Q: How does a binder grip a surface where greasy side chains lie among charges? The target is a Roadblock/LAMTOR2 domain-containing protein from a Candidatus Manganitrophaceae bacterium, and the design is a 66-residue minibinder.

Target: MTFQEHMDDVVKRVDGLAGAAIADSDGIIVEEYTNDTAVDLSMLVAEYGTLWSVAKQAGLACELGTASEFTIFTDKSILVLRMIKTGYFIVFVIHSEKSFGKARFYARIVAEDLVESLGL

Starting binder: SEIEKIEEVVGKMISILENDATLDEIDAVQSETEDLIEDFKDPKNKALLKFIYSTFVDLAMKKLFN

Co-folded model of the target and the binder:
């Protein structure tokens, strides 16, 4: 499946998905979706993508390994960030706790499928 | 009652976890659970079902990916 096909599938299955992006290691967006003009995916990927390097340094210092996911609850939204492989990650934005279970579930499903099907 | 609805959907969750369920079957139980959480009136029952659901998602992922 292509990045776009995976994105289209997630949009159908996760009700209330406000935004989604697949980005590379430099924070460049490979594929994206949004239905909410207030969601700036380029800025979100650039800003929240920095958490991966911070978590990597902390994991090395504490001997806990690498981070595979973040869940961030803000006053307005829930962010689900999932590492696909070194150099790539998924982010989902939802505005309702209703969608959180599926968002977290499909972040992992898509990440695992992309590693296998695209050789990432 | 809300408690009876919780018991019913937990039965479906257990069936998913004990069998070789398809992704579509897991998705359907997730949708039903999310709808129940939204519809519940008692905040204690809502919080309980949210916790159960989070646990189910974790176990379902663990079953799929070891």
């Amino acid at each position: 499946m292509t990045f776009q096909e995976h994105m289209d599938d997630v949009v159908k299955r996760v009700d209330g998905l406000a935004g989604a992006a697949i980005a590379d290691s430099d924070g460049i967006i490979v594929e994206e979706y949004t239905n909410d003009t207030a969601v700036d995916l380029s800025m979100l990927v650039a800003e929240y993508g920095t958490l991966w390097s911070v978590a990597k340094q902390a994991g090395l210092a504490c001997e806990l390994g690498t981070a595979s996911e973040f869940t961030i609850f803000t006053d307005k939204s829930i962010l689900v960030l999932r590492m696909i492989k070194t150099g790539y990650f998924i982010v989902f934005v939802i505005h309702s706790e209703k969608s959180f279970g599926k968002a977290r579930f499909y972040a992992r499903i898509v990440a695992e499928d992309l590693v296998e099907s695209l050789g990432l | 009652s809300e408690i009876e609805k919780i018991e019913e959907v937990v039965g479906k969750m257990i069936s998913i976890l004990e069998n070789d369920a398809t992704l579509d079957e897991i998705d359907a139980v997730q949708s039903e659970t999310e709808d129940l959480i939204e519809d519940f009136k008692d905040p204690k029952n809502k919080a309980l079902l949210k916790f159960i659901y989070s646990t189910f998602v974790d176990l379902a992922m663990k079953k799929l990916f070891n």

A: It has to cover the nonpolar surface without stranding the charges. On the target, F105, Y106 and I109 lie among basic R13, K98, K102, R104 and R108 and acidic D15, E97 and E112. The binder faces them with helices 2 and 3. Every structure and binding effect here is a computational prediction, not a measurement.

Q: In which direction do the binder mutations D27S and L64Y push binding?

A: Downward, by prediction. On helix 2, D27 forms a salt bridge with target K102 and a hydrogen bond with target Y106, while L64 on helix 3 rests against target F105. Serine gives up the charge and tyrosine adds bulk, but the candidate cannot be placed reliably, so either could be responsible.

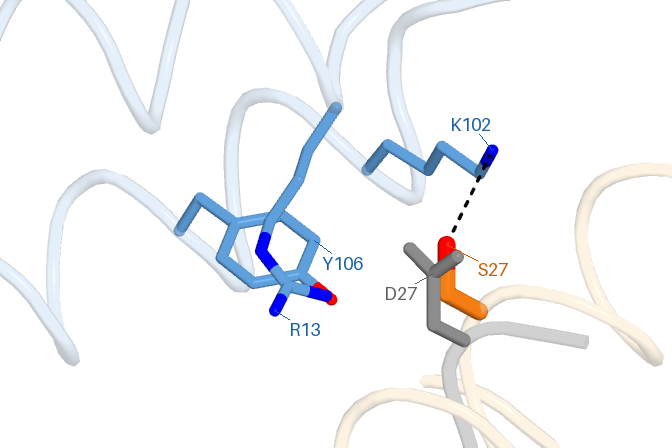
Binder D27S near target R13, K102 and Y106, with the old side chain gray, the new one orange and target residues blue. Here and below, any dashes link polar atoms that lie close in one sampled model; the text counts only contacts that most of the models share.

Q: Should I prioritize S31A with D58E?

A: No, predicted binding falls. Binder S31 hydrogen-bonds to target K102, and D58 pairs with target R104. The new arrangement is uncertain, though alanine lacks the hydroxyl and glutamate may carry its charge too far out.

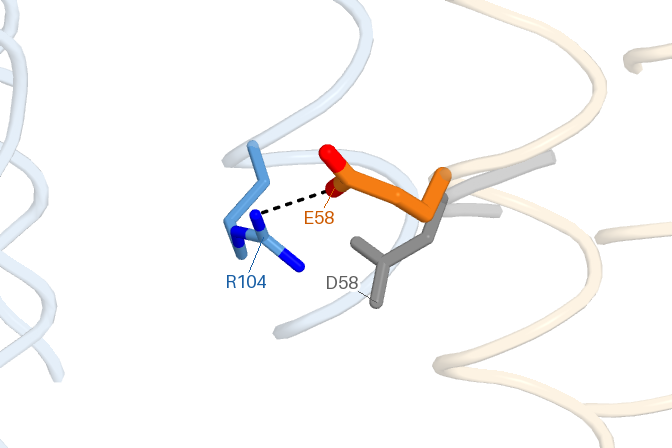
Binder D58E beside target R104.

Q: Does Q30L with F65E represent an improvement?

A: Yes, a predicted improvement, and it becomes the running best. Like the glutamine, L30 lies against target K102 and F105, perhaps suiting their hydrocarbon surfaces better. F65 covers target R108, I109 and E112; E65 trades that cover for a salt bridge to R108, while staying against the like-charged E112. Binder L23 also gains target R13 and Y106, and L64 gains target I109. Neither mutation can be credited alone.

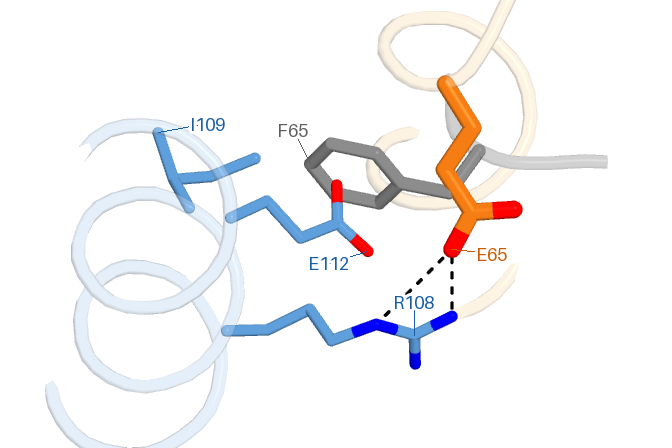
Binder F65E with target R108, I109 and E112.

Q: Which way do E34D, D35N and Y53W move binding?

A: Sharply downward in the prediction, with no dependable bound structure. Binder E34 lies along target K98 and K102 and hydrogen-bonds to the latter's backbone, D35 pairs with K98, and Y53 sits on target G101. Shorter reach, lost charge or a larger ring could each disturb this end of the site.

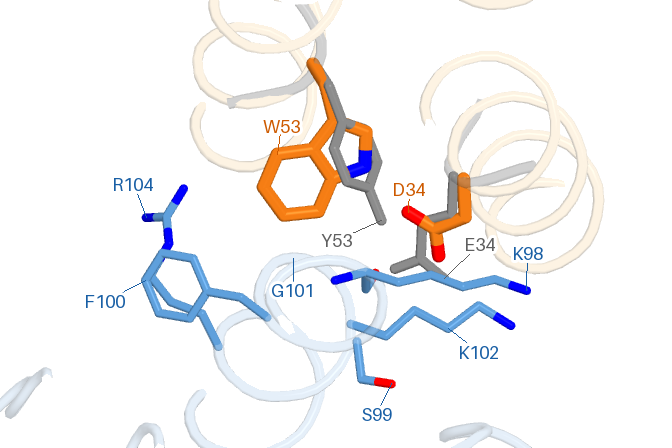
Binder E34D and Y53W, laid onto the earlier design's pose, near target K98, G101 and K102.

Q: Is L23I, I26E and V57A a candidate to prioritize?

A: No, expected binding drops. L23 touches target R13, F105 and Y106, whereas I23 touches target I109 instead. E26 keeps the isoleucine's contact with F105 but brings a charge to it, and A57 retains target G101 while losing F105. Poorer nonpolar cover of that ring is a plausible cause.

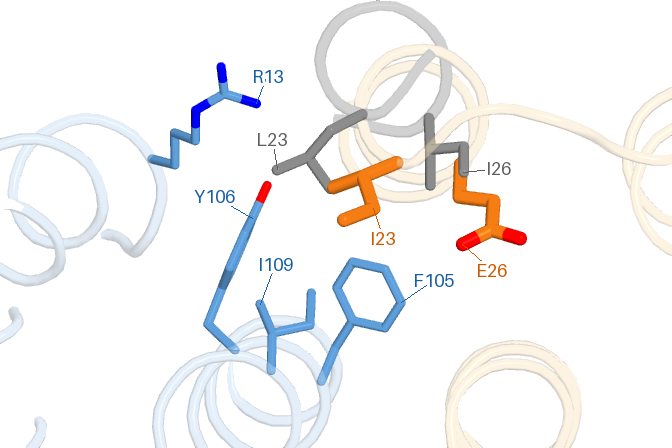
Binder L23I and I26E among target R13, F105, Y106 and I109.

Q: Is V57I with M61L an improvement?

A: Yes, modelled binding rises, and both mutations join the running best. I57 keeps the valine's contacts with target G101 and F105 and adds R104. Position 61 keeps target F105 and R108 while exchanging R104 for I109. Together, these helix 3 side chains may fit more snugly around F105.

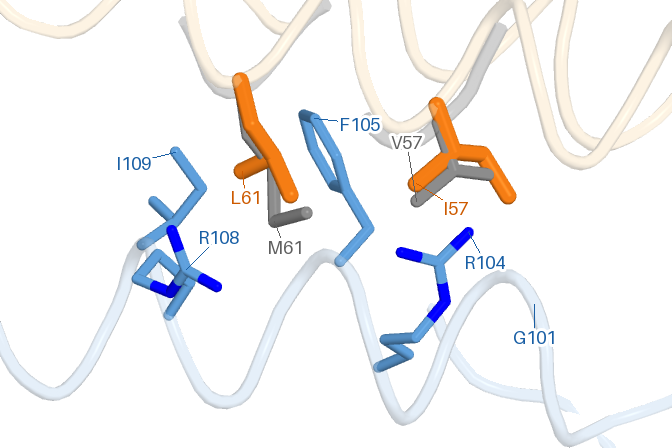
Binder M61L and V57I facing target G101, R104, F105, R108 and I109.

Q: Where do D24S and E34T take binding?

A: Downward, as computed. The salt bridge from D24 to target R13 dwindles to a glancing touch with serine. T34 still meets target K98 but loses K102, backbone hydrogen bond included, and binder D35 loses its bridge to K98. The polar anchoring of helix 2 seems weakened in two places.

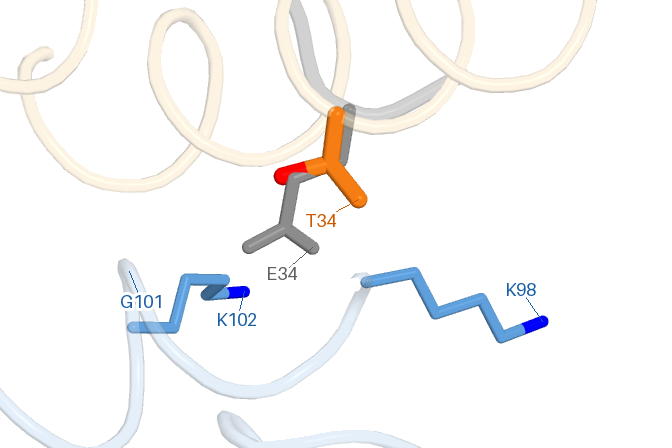
Binder E34T beside target K98, G101 and K102.

Q: Should D24Q, E34Y and L61Y be high on my list?

A: No, predicted binding falls steeply, and no trustworthy complex emerges. The mutations remove acids facing target R13, K98 and K102, and put a bulky ring where L61 meets target F105, R108 and I109. Lost attraction and crowding are both possible.

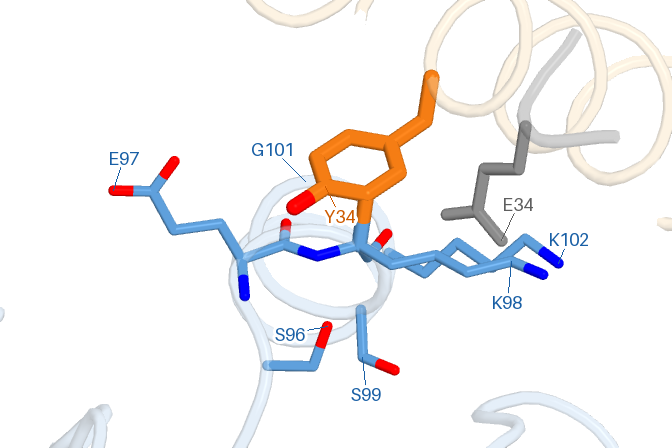
Binder E34Y near target E97, K98, S99 and K102.

Q: Does E34R with A60K improve binding?

A: No, it is a large predicted regression. E34 lies against target K98 and K102, and A60 only grazes target F105. The new side chains cannot be located with confidence, but adding positive charge opposite a basic surface may cause repulsion.

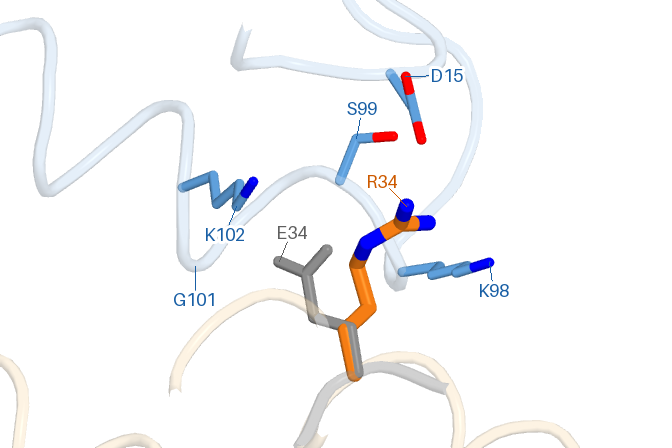
Binder E34R, laid onto the earlier design's pose, near target D15, K98 and K102.

Q: In which direction do E34I and L61S push binding?

A: Far downward, by prediction. I34 touches target K102 but lacks the glutamate's backbone hydrogen bond and its contact with target K98; binder D35 loses its salt bridge too. S61 still meets target F105 and R108 but no longer reaches I109. A new bridge from binder D58 to R108 apparently cannot compensate.

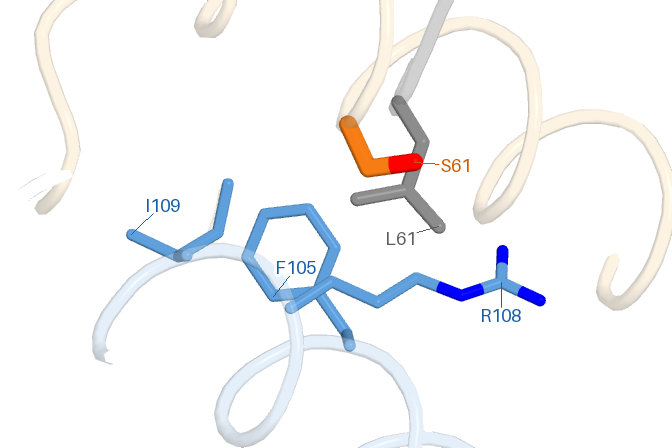
Binder L61S against target F105, R108 and I109.

Q: Would you prioritize S31L with I57E?

A: No, computed binding falls a long way, leaving the binder's placement unclear. Leucine cannot make the hydrogen bond from S31 to target K102. I57 nestles against target G101, R104 and F105, where burying a carboxylate is probably costly even with an arginine nearby.

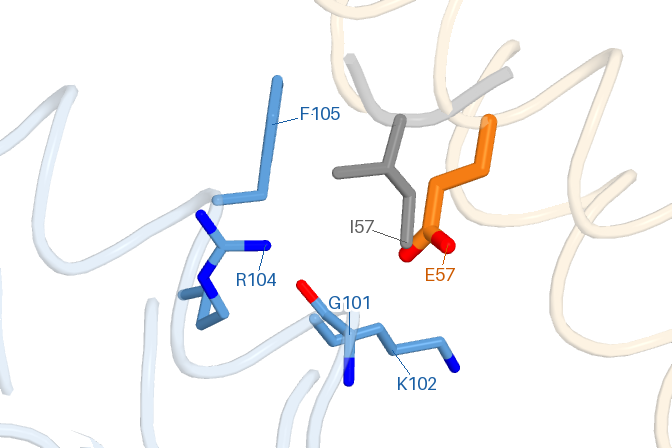
Binder I57E with target G101, K102, R104 and F105.

Q: Is the candidate with E7K, K62D and E65F an improvement?

A: Yes, a predicted one, and all three carry forward. Position 7 on helix 1 and position 62 on helix 3 make no lasting target contact before or after. In the preceding running best, E65 no longer holds a steady contact either, whereas the restored phenylalanine covers target R108, I109 and E112. That packing may explain the gain, though the other charge changes could contribute.

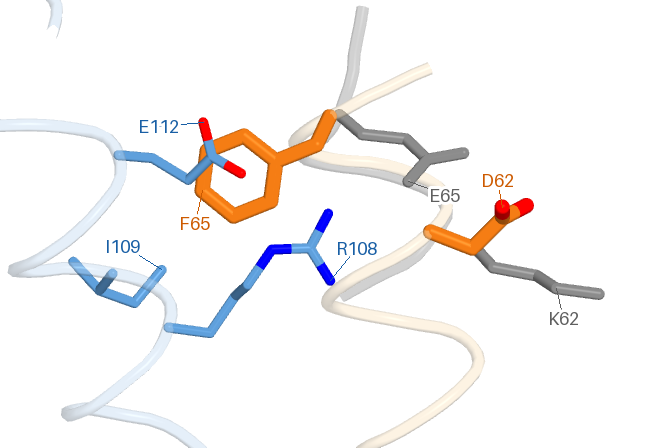
Binder E65F and K62D, shown with target R108, I109 and E112.

Q: Which way does binding go with S31D and L61M?

A: Steeply downward in the prediction. D31 turns the serine's hydrogen bond with target K102 into a salt bridge, but M61 loses target I109 while keeping F105 and R108. Binder E34 and S54 also lose backbone hydrogen bonds with target K102 and R104, respectively, and binder Y53 leaves target G101. An attractive new pair may come at the expense of the wider fit.

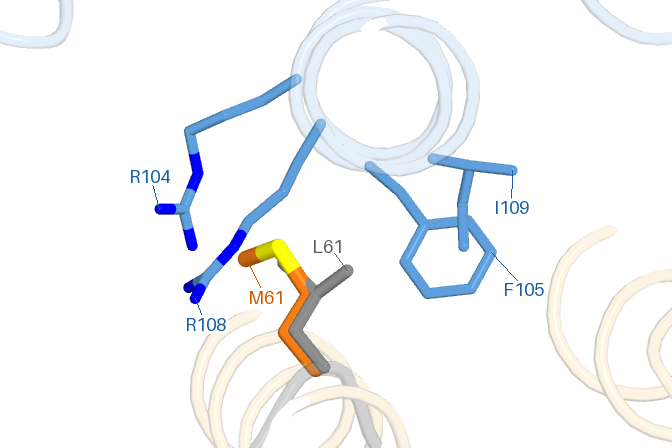
Binder L61M near target R104, F105, R108 and I109.

Q: Does L61W with F65Y deserve priority?

A: No, expected binding declines. W61 keeps target F105 and R108 but loses I109. Y65 keeps target I109 and E112 and gains a hydrogen bond to D113, but leaves R108. Binder S54 and I57 lose contacts with target R104, and binder L64 with F105, suggesting that the larger rings displace helix 3.

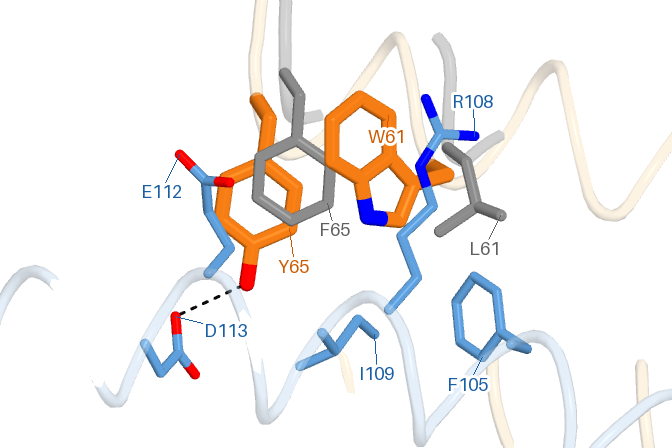
Binder L61W and F65Y opposite target F105, R108, I109, E112 and D113.

Q: Do D24A, E34K and L61K amount to an improvement?

A: No, a severe predicted regression, without a reliable binding geometry. Alanine cannot replace the bridge from D24 to target R13. One lysine replaces the acid facing target K98 and K102, the other the leucine against target F105, R108 and I109. Repulsion and lost packing could both matter.

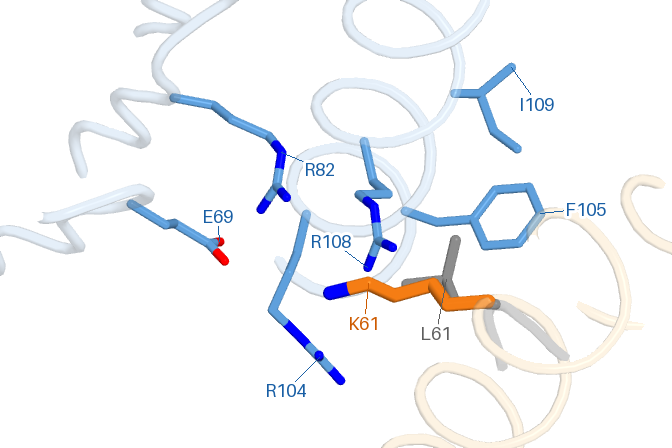
Binder L61K, laid onto the earlier design's pose, near target R104, F105, R108 and I109.

Q: In which direction do E34Q, K44E and A60L send binding?

A: Upward, as modelled, giving a new running best. Q34 stays against target K98 and hydrogen-bonds to target D15 instead of the K102 backbone. L60 settles onto target F105, which alanine only brushes. Position 44 has no consistent contact either way, though its new negative charge may suit the basic site. The combination gains even though binder D35 loses its bridge to K98 and L61 loses target I109, so neither contact appears essential.

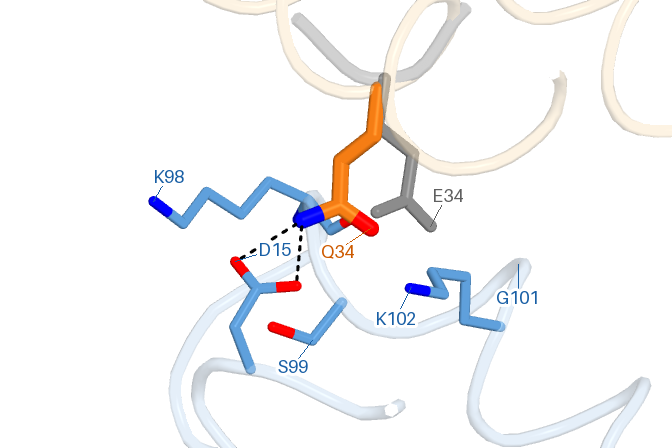
Binder E34Q among target D15, K98, S99, G101 and K102.

Q: Should I prioritize D58W with L64W?

A: No, predicted binding falls heavily. D58W removes the acid paired with target R104, and L64W puts a much larger side chain where leucine meets target F105. With no credible docked structure, lost charge and crowding cannot be told apart.

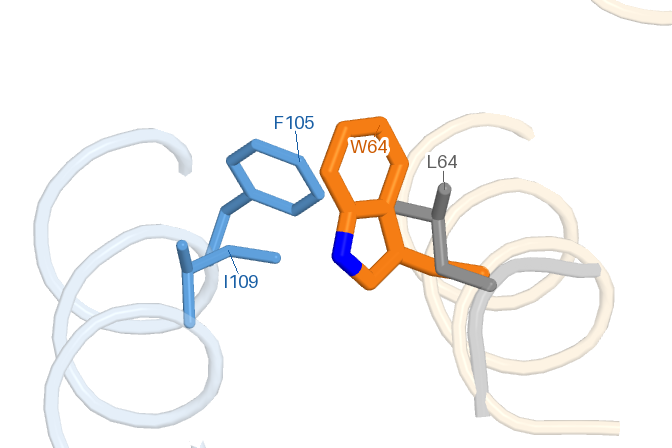
Binder L64W beside target F105 and I109.

Q: Which design comes out best overall?

A: The one carrying E7K, Q30L, E34Q, K44E, V57I, A60L, M61L and K62D, with F65 restored. It is predicted to bind far better than the start, and its interface is modelled with confidence.

Final binder: SEIEKIKEVVGKMISILENDATLDEIDAVLSETQDLIEDFKDPENKALLKFIYSTFIDLLLDKLFN

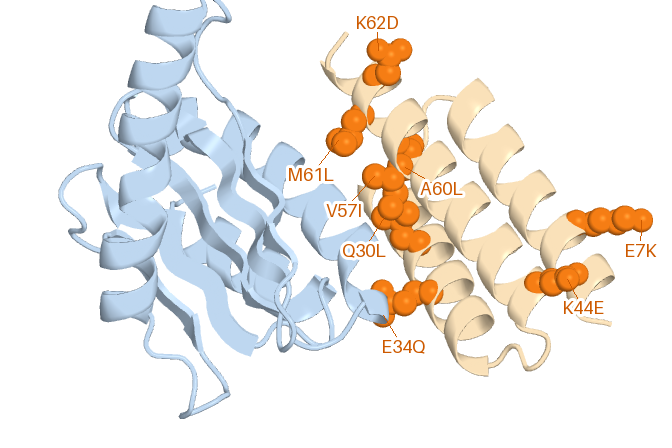
The whole final complex, with the target pale blue, the binder pale orange and side chains that differ from the start as orange spheres.

Q: What does this target want from a binder?

A: The predictions favor aliphatic side chains around target F105, supplied by binder L23, I26, L30, I57, L60, L61 and L64. Binder F65 extends that cover over target R108, I109 and E112, and binder Y53 rests on target G101.

Around that core they favor complementary polar groups: binder D24 and D27 for target R13, binder D27 and S31 for target K102, and binder E38, D58 and K50 for target K98, R104 and E97, respectively. Binder position 34 seems to suit the reach and hydrogen bonding of glutamate or glutamine, and position 61 does best in candidates with leucine.

They disfavor stripping the acids at binder positions 24, 27 and 58, adding positive charge at 34, and putting charges, very small side chains or large rings into the aliphatic core. Because every candidate combines mutations, each of these single-position preferences remains an inference.